# Designing a nanobody against RraB

The target is the ribonuclease E inhibitor RraB from Gammaproteobacteria.

Target sequence: MNIRTFLLGLIIANSYAYGADMRDILGKKITLDSLNEMFQNIKNETSWNISGPMLWGYFFTHHEPQKLEQAAEVLIKQGYKYVDIYLSDKDDPNEPDIYWLHVEKVEIHSPKTLDKRNDELYIFANKYALDSYDGMDVGPVKQ

Starting nanobody (both chains are numbered sequentially): EVQLVESGGGVVQPGGSLRLSCVASRIFSINQKMAWYRQTPGNQRDWLATISGDESVKYADSVKGRFTVSRDNAKNTVYLQMNSLRPEDTALYYCRDRELHYWGQGTLVTVSS

A model of the two together, with the target as the first chain:
């Protein structure tokens, strides 16, 4: 057995076994399957046209609100609308403070395009050293 | 614009039960925390319970054992089951999530003989 062939096989197996996918490294929790289920539930339980323009909200967390202010400035330049930065409610007053950044955008999404948008926002949170990108919500466009 | 709609309030005798519902006008990705609060005139809103994304629930001592929170994620609805109601439970009841900064109108619960 060639030592180079064995070592190459080990390197490939180690990379695969550790999940070198950038999504896993970035702590991605929202899967395409969960987005498919979300869209199906909206179609079944609301009168919304989820395949059309909707108001999508996007949420980040951090322990320092100043970091979220800086992130918000970048997101505004990327076409997001700033909504707020706020302190999360705590169940236990001894838990550390967690702040939320809420931005929003009117967009048309499918599960696949939203999955790609989520990847972009996970990367954004990592780039700006935020504690997390913590997901999105959706509702009708405001009249 | 109303972002959360509480319902199910009403007038009930002491010892009675009510089930409140909270329907969000926005649908969030899974794992959101939702909480119930109540308020009497002239006082701060009191936290009652929080249901986390994994469906675990924390309760305030004042309602533990009497109130139960549950969730139907497919309907985007959170419930507050209130049992063994007392006159001091009379209040305006609100639900809230971490993304909403506004309080709705709430749903009134009156416990009186």
């Amino acid at each position: 057995m060639n030592i180079r062939t064995f070592l190459l096989g080990l390197i490939i197996a180690n990379s695969y076994a550790y999940g070198a996918d950038m999504r896993d490294i970035l702590g991605k929790k929202i899967t395409l399957d969960s987005l498919n289920e979300m869209f199906q539930n909206i179609k079944n339980e609301t009168s919304w046209n989820i395949s059309g323009p909707m108001l999508w909200g996007y949420f980040f967390t951090h322990h320092e609100p100043q970091k979220l202010e800086q992130a918000a400035e970048v997101l505004i330049k990327q076409g997001y609308k700033y909504v707020d930065i706020y302190l999360s409610d705590k169940d236990d007053p001894n838990e550390p403070d967690i702040y939320w950044l809420h931005v929003e955008k009117v967009e048309i999404h499918s599960p696949k395009t939203l999955d790609k948008r989520n990847d972009e926002l996970y990367i954004f949170a990592n780039k700006y050293a935020l504690d997390s990108y913590d997901g999105m919500d959706v509702g009708p466009v405001k009249q | 614009e109303v972002q959360l709609v509480e319902s199910g309030g009403g007038v009930v005798q002491p010892g009675g039960s009510l089930r409140l519902s909270c329907v969000a006008s926005r649908i969030f990705s899974i794992n959101q925390k939702m909480a119930w609060y109540r308020q009497t005139p002239g006082n701060q809103r009191d936290w009652l319970a929080t249901i986390s994304g994994d469906e675990s629930v924390k309760y305030a001592d004042s309602v533990k054992g009497r109130f139960t929170v549950s969730r139907d994620n497919a309907k985007n609805t959170v419930y507050l089951q209130m049992n063994s109601l007392r006159p001091e439970d009379t209040a305006l009841y609100y639900c809230r999530d971490r993304e909403l900064h506004y309080w709705g109108q709430g749903t009134l619960v009156t416990v009186s003989s």

All structures and effects described here come from computer prediction, and none has been measured.

## The CDR3 and CDR1 contacts

What happens with R to S at position 98? In the parent (the best design so far, here the starting nanobody), this CDR3 arginine only grazes target Y86.

Result: The mutant is predicted to bind worse and is set aside. S98 brushes target S88, and binder T50 no longer rests against target D91. These small changes do not clearly explain the loss.

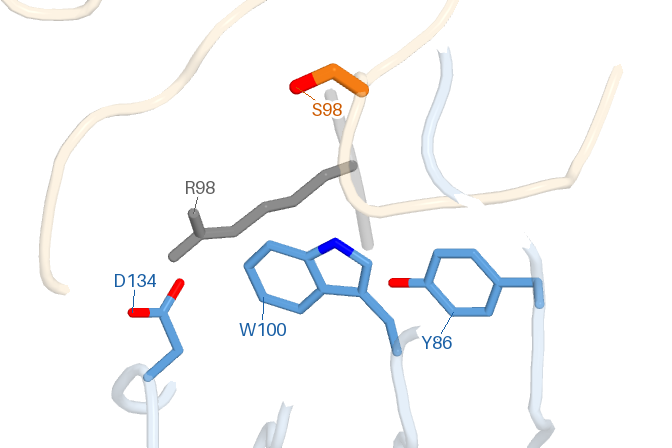
R to S at position 98 near target Y86, W100 and D134, with the old side chain gray, the new one orange and target residues blue. Throughout, dashed lines are the polar contacts of just the one model drawn; the discussion ignores those that don't recur across predictions.

What about R to N at position 26 together with H to I at position 101? In CDR1, R26 forms a salt bridge with target D137, hydrogen-bonds to the L55 backbone and lies against L55 and D137 to G139. In CDR3, H101 hydrogen-bonds to target D84 and touches Y86.

Result: The pair is expected to reduce affinity and is dropped. N26 makes only faint contacts and I101 none that persist. The nanobody shifts, and its I27 loses a backbone hydrogen bond with target V138. Either substitution could be responsible.

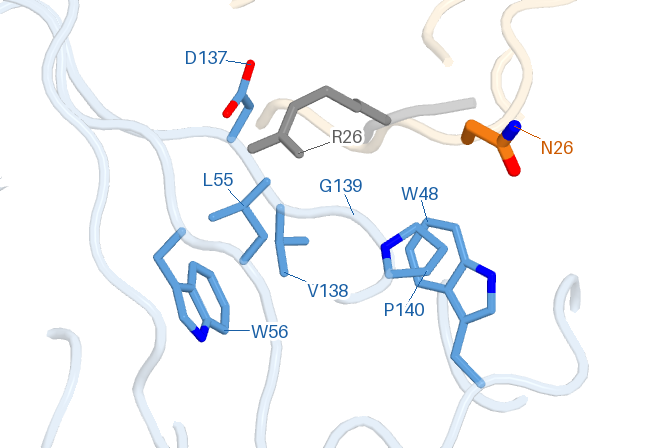
R to N at position 26, with target W48, L55 and D137 to P140.

How does the nanobody respond to I to Q at position 27 plus K to Q at position 33? Within CDR1, I27 sits against target I42 and W48 and pairs its backbone with V138, while K33 forms a salt bridge with target D91.

Result: The combination is predicted to be severely damaging, so the parent stays. No reliable binding arrangement emerges. A polar amide may suit the hydrophobic patch poorly, and glutamine cannot form the salt bridge, but the two effects cannot be separated.

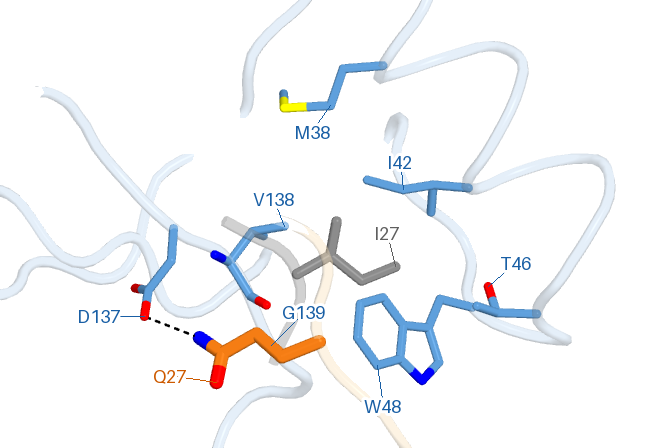
I to Q at position 27, with target I42, W48 and V138.

What does F to R at position 28 do? This CDR1 phenylalanine lies across target F59, G135, M136 and D137.

Result: This substitution is expected to enhance affinity, and the mutant becomes the parent. R28 forms a salt bridge with target D134, hydrogen-bonds to its backbone and still touches D137. Binder E1 also gains a salt bridge with target K142. A long, positive hydrogen-bond donor probably suits this acidic surface better than a nonpolar ring.

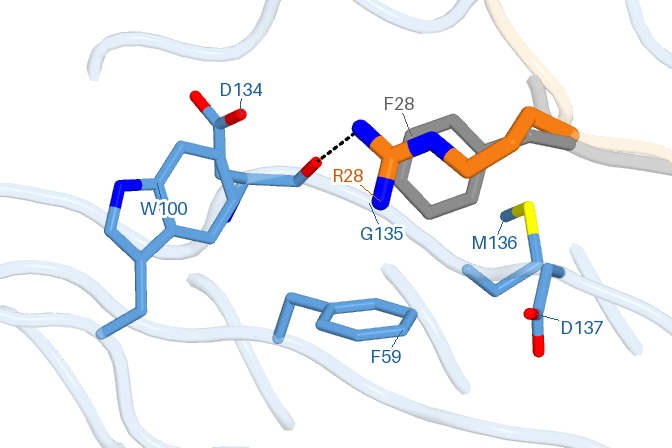
F to R at position 28, with target F59 and D134 to D137.

## Target F59 and the patch around I42

What follows from L to T at position 100? This CDR3 leucine rests against target F59.

Result: Threonine is predicted to be tolerated, with no clear gain, so leucine stays. T100 still reaches F59, which binder R28 now touches too, while binder R96 loses some contact with target D89. A smaller uncharged side chain seems sufficient here.

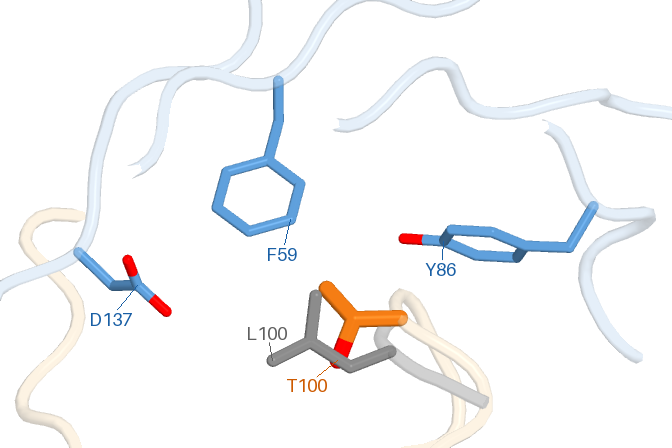
L to T at position 100, with target F59, Y86 and D137.

How does I to Y at position 27 fare? The isoleucine contacts target I42 and W48, and its backbone bonds to V138.

Result: Tyrosine is predicted to be advantageous and is carried forward. Y27 keeps those interactions and also reaches target T46. The larger ring probably covers more of this mostly hydrophobic patch at the end of the target helix.

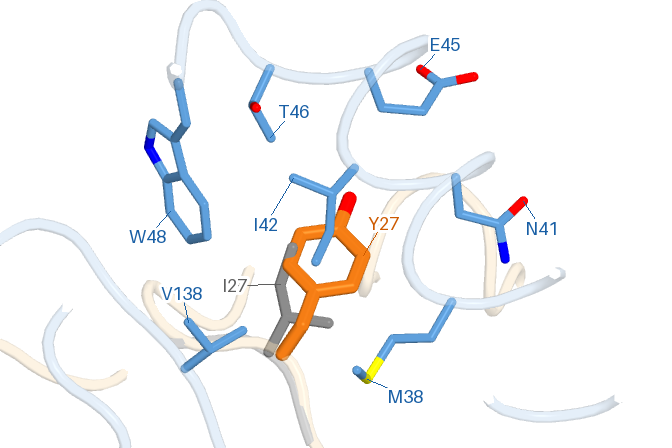
I to Y at position 27, with target I42, T46, W48 and V138.

And Y to S at position 27? The parent's tyrosine spans target I42, T46 and W48, alongside the backbone bond to V138.

Result: With serine, the nanobody is predicted to bind worse, and tyrosine is retained. S27 keeps the backbone bond and touches I42, but reaches neither T46 nor W48. Together, the three side chains suggest that this site rewards coverage.

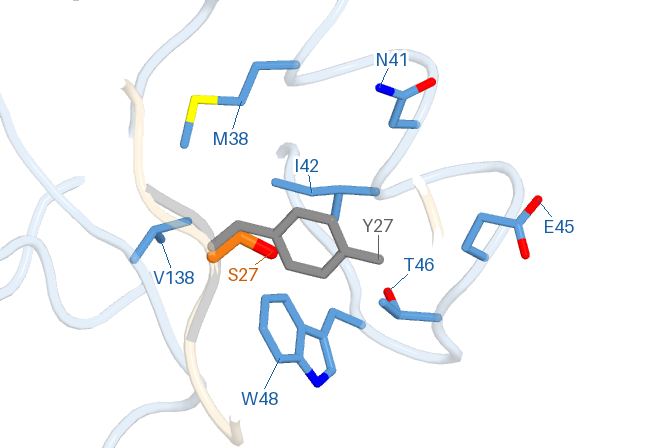
Y to S at position 27, with target I42, T46, W48 and V138.

## The acidic surfaces at target D137, D134 and D91

What is the effect of R to L at position 26? The arginine bonds to the backbone of target L55, pairs with D137 and runs along V138 and G139.

Result: Leucine is expected to reduce affinity sharply and is rejected. The complex can no longer be modelled with confidence. Leucine offers neither a charge nor a side-chain hydrogen-bond donor, so nonpolar contact alone appears insufficient.

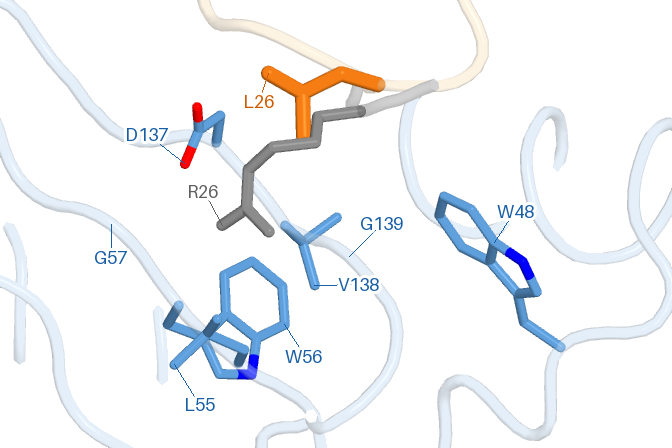
R to L at position 26, with target L55, D137, V138 and G139.

Does E to D at position 99 make a difference? This CDR3 glutamate touches target W100, hydrogen-bonds through its backbone to Y86 and lies near the similarly charged D134.

Result: Predicted binding is essentially unchanged, and the parent stands. D99 makes the same contacts and remains near D134, so shortening the side chain seems to alter little.

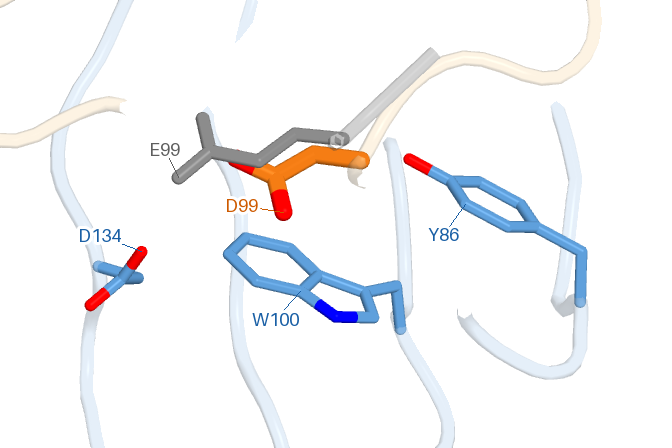
E to D at position 99, with target Y86, W100 and D134.

What comes of R to P at position 26 with R to Y at position 28? R26 engages target L55 and D137 to G139. R28 touches target F59 and D137, pairs with D134 and bonds to the backbones of D134 and M136.

Result: This mutant is predicted to bind far worse and is discarded. It has no dependable placement on the target. Two positive charges disappear from an acidic surface, and proline may also distort the loop, though neither substitution is tested alone.

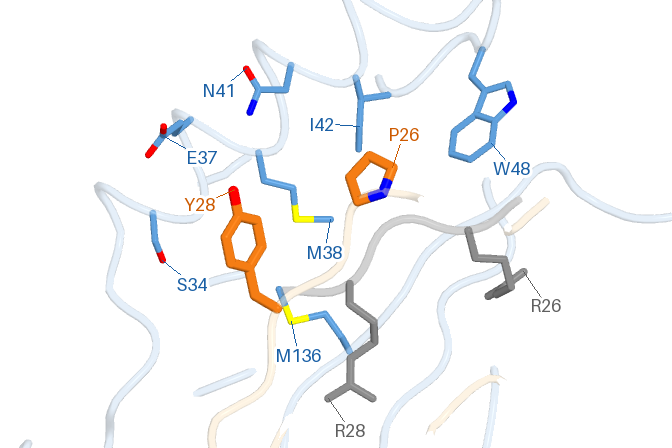
R to Y at position 28 and R to P at position 26, with target M38, I42, W48 and M136.

What about R to A at position 98? In the current parent, R98 lies against target D89, bonds to its backbone and forms a salt bridge with D91.

Result: Alanine is predicted to be tolerated, but does not displace the parent. A98 only skims target S88, so the arginine's contacts appear dispensable here. Serine was unfavorable in a different parent, and the contacts do not explain the contrast.

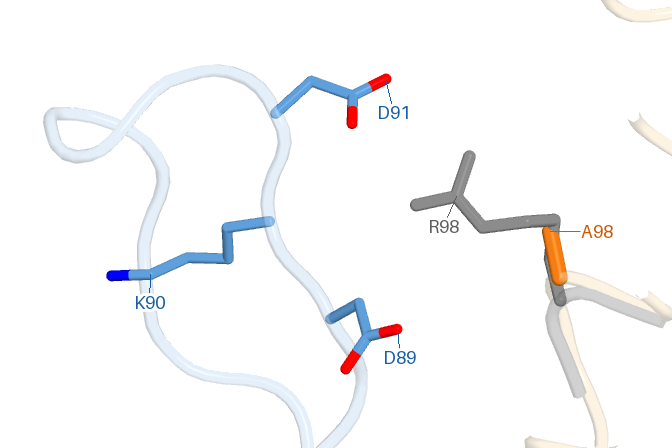
R to A at position 98, with target D89, K90 and D91.

How does R to S at position 26 turn out? Again the arginine links the backbone of target L55 with D137, V138 and G139.

Result: The substitution is predicted to be highly damaging, and arginine stays. S26 touches only D137. The nanobody settles differently: its Y27 leaves target I42, T46 and W48, touches S34 and pairs its backbone with M136. R26 probably helps hold CDR1 in register, consistent with every replacement tried there.

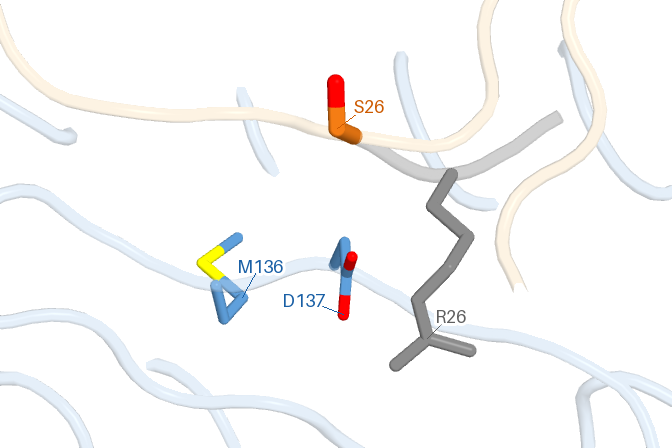
R to S at position 26 near target M136 and D137, with the old binder laid onto the new pose.

## Target M136 and the stretch from Y86 to D91

What happens when Y to I at position 27 accompanies S to V at position 29? Y27 covers target I42, T46 and W48. Its CDR1 neighbor S29 touches target I30 and M136, and bonds to the M136 backbone through both its own backbone and its hydroxyl.

Result: Together they are expected to reduce affinity greatly, and neither is kept. I27 gives up T46, while V29 touches target L35, M38 and M136 but loses the hydrogen bonds. New binder contacts with target D89 and D91 do not compensate. Isoleucine alone was less favorable than tyrosine, and the size of this drop suggests that valine adds to the cost.

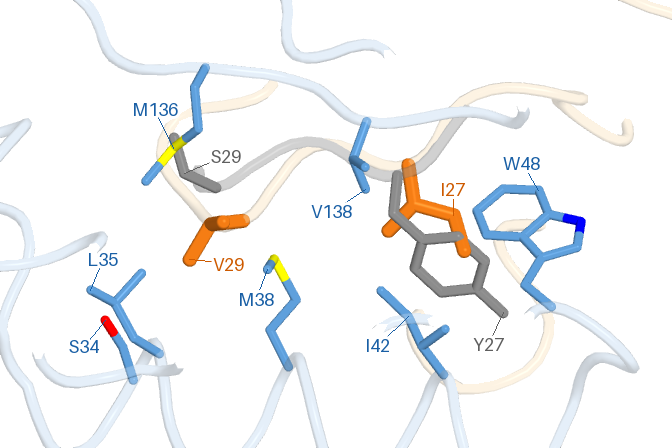
Y to I at position 27 and S to V at position 29, with target L35, M38, I42, W48 and M136.

What do R to K at position 98 and E to D at position 99 do together? R98 engages target D89 and D91, while E99 contacts target Y86 and W100 and sits near D134.

Result: The double mutant is predicted to bind better and becomes the parent. K98 keeps contact with D89 and the salt bridge to D91. D99 retains its contacts but no longer lies close to D134, and binder I30 now touches that residue. Reduced charge repulsion may help. Since D99 alone was neutral, the gain seems to need lysine, by itself or in combination.

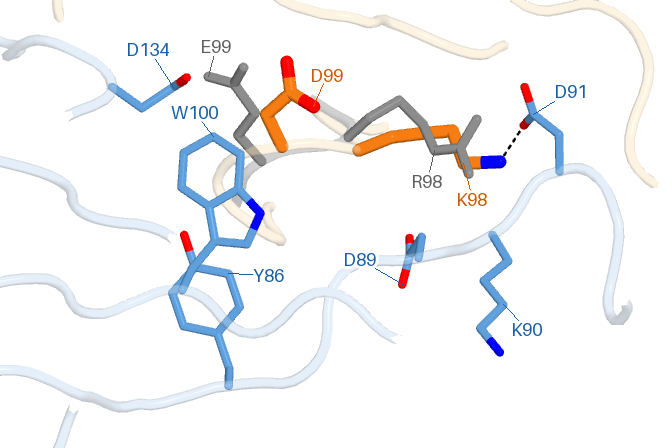
R to K at position 98 and E to D at position 99, with target Y86, D89, D91, W100 and D134.

What is the outcome of G to S at position 53 with H to G at position 101? G53, in CDR2, has no persistent contact with the target, and H101 leans on target Y86.

Result: The pair is expected to enhance affinity, and both substitutions are carried forward. Neither new residue contacts the target consistently. Elsewhere, binder K98 gains a backbone bond with target D89, R26 touches target L55, and R28 touches target F59 while losing its D134 salt bridge. The benefit may come from loop adjustment, and cannot be assigned to either substitution.

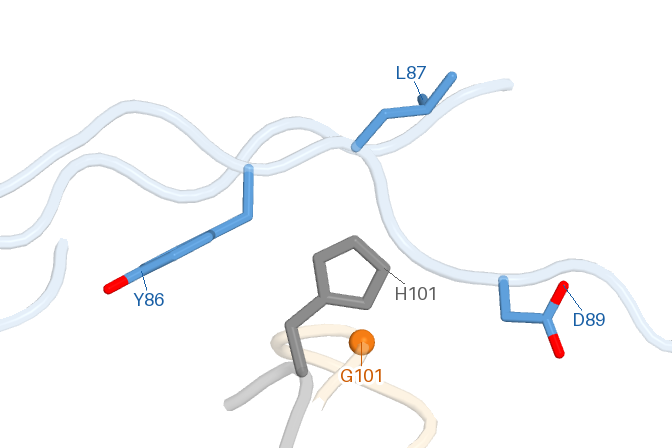
H to G at position 101, with target Y86, L87 and D89.

## The surface between target F59 and D134

How about N to D at position 31 plus L to R at position 100? N31, in CDR1, makes no lasting target contact. L100 now nestles among target F59, Y86 and W100.

Result: This combination is predicted to be damaging and is not adopted. D31 also lacks steady contacts. R100 keeps F59 and forms salt bridges with target D134 and D137, but leaves Y86 and W100. Binder R28 loses F59 and its bond to the D134 backbone. The two arginines may compete, although the added negative charge at position 31 could also be unfavorable.

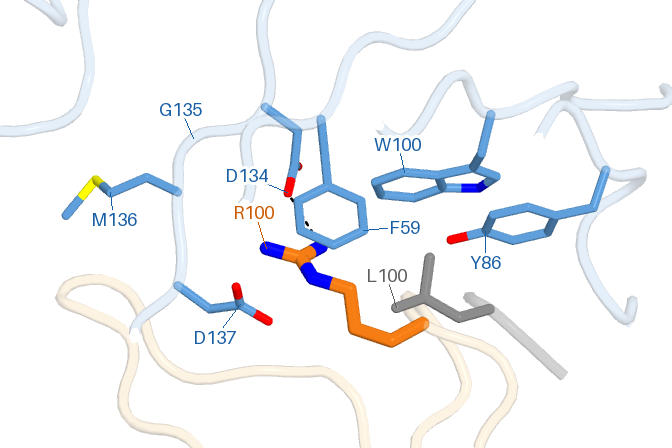
L to R at position 100, with target F59, Y86, W100, D134 and D137.

What results from R to H at position 28 and I to K at position 30? R28 touches target F59 and D137 and bonds to the D134 backbone. Binder I30, also in CDR1, contacts target I30 and D134.

Result: The mutant is predicted to bind worse, leaving the parent in place. H28 retains only D137, and K30 trades the isoleucine's contacts for a salt bridge with D134. Binder K98 and D99 lose backbone bonds to target D89 and S88. The new charge pair apparently cannot offset these losses, whichever substitution causes them.

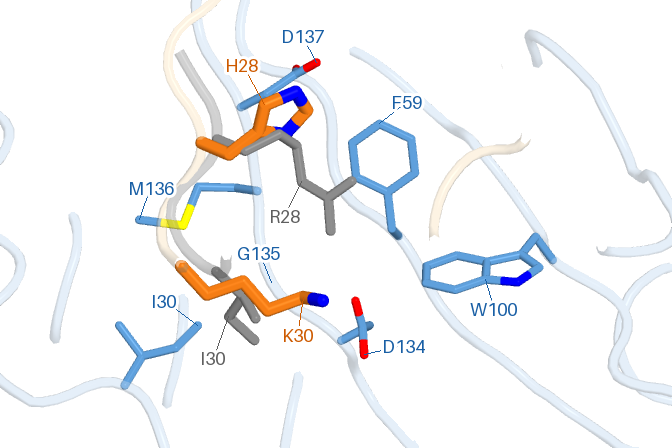
R to H at position 28 and I to K at position 30, with target I30, F59, D134 and D137.

## The whole interface

The best design overall carries I to Y at position 27, F to R at 28, G to S at 53, R to K at 98, E to D at 99 and H to G at 101. It is predicted to bind far better than the starting nanobody, with a confidently modelled interface.

Final nanobody: EVQLVESGGGVVQPGGSLRLSCVASRYRSINQKMAWYRQTPGNQRDWLATISSDESVKYADSVKGRFTVSRDNAKNTVYLQMNSLRPEDTALYYCRDKDLGYWGQGTLVTVSS

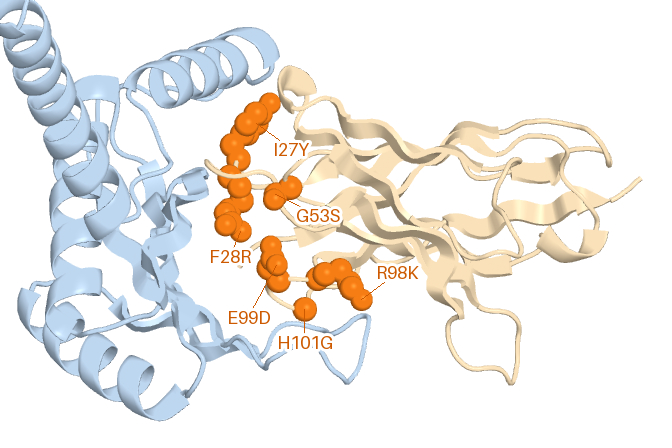
The final complex, with the target pale blue, the binder pale orange and side chains that differ from the start as orange spheres.

Against RraB, the predictions favor an interface anchored by binder positions 26 to 29. Position 26 calls for arginine, reaching target D137 and the L55 backbone. Position 27 does best with a large aromatic side chain over target I42, T46 and W48. Arginine is preferred at 28, beside target D134 and D137, though its salt bridge need not persist. Serine at 29 supplies hydrogen bonding to the target M136 backbone.

Binder K33, R96 and K98 complement target D89 and D91, although the charge at 98 is not essential. An uncharged side chain at 100 suits target F59. Lysine at 98 with aspartate at 99, and serine at 53 with glycine at 101, are supported as pairs.

The predictions argue against replacing R26, shrinking Y27 or giving up the hydrogen bonds of S29. They also caution against adding positive charge simply because the surface is acidic: mutants that gain salt bridges at 30 or 100 while losing existing contacts are predicted to bind worse.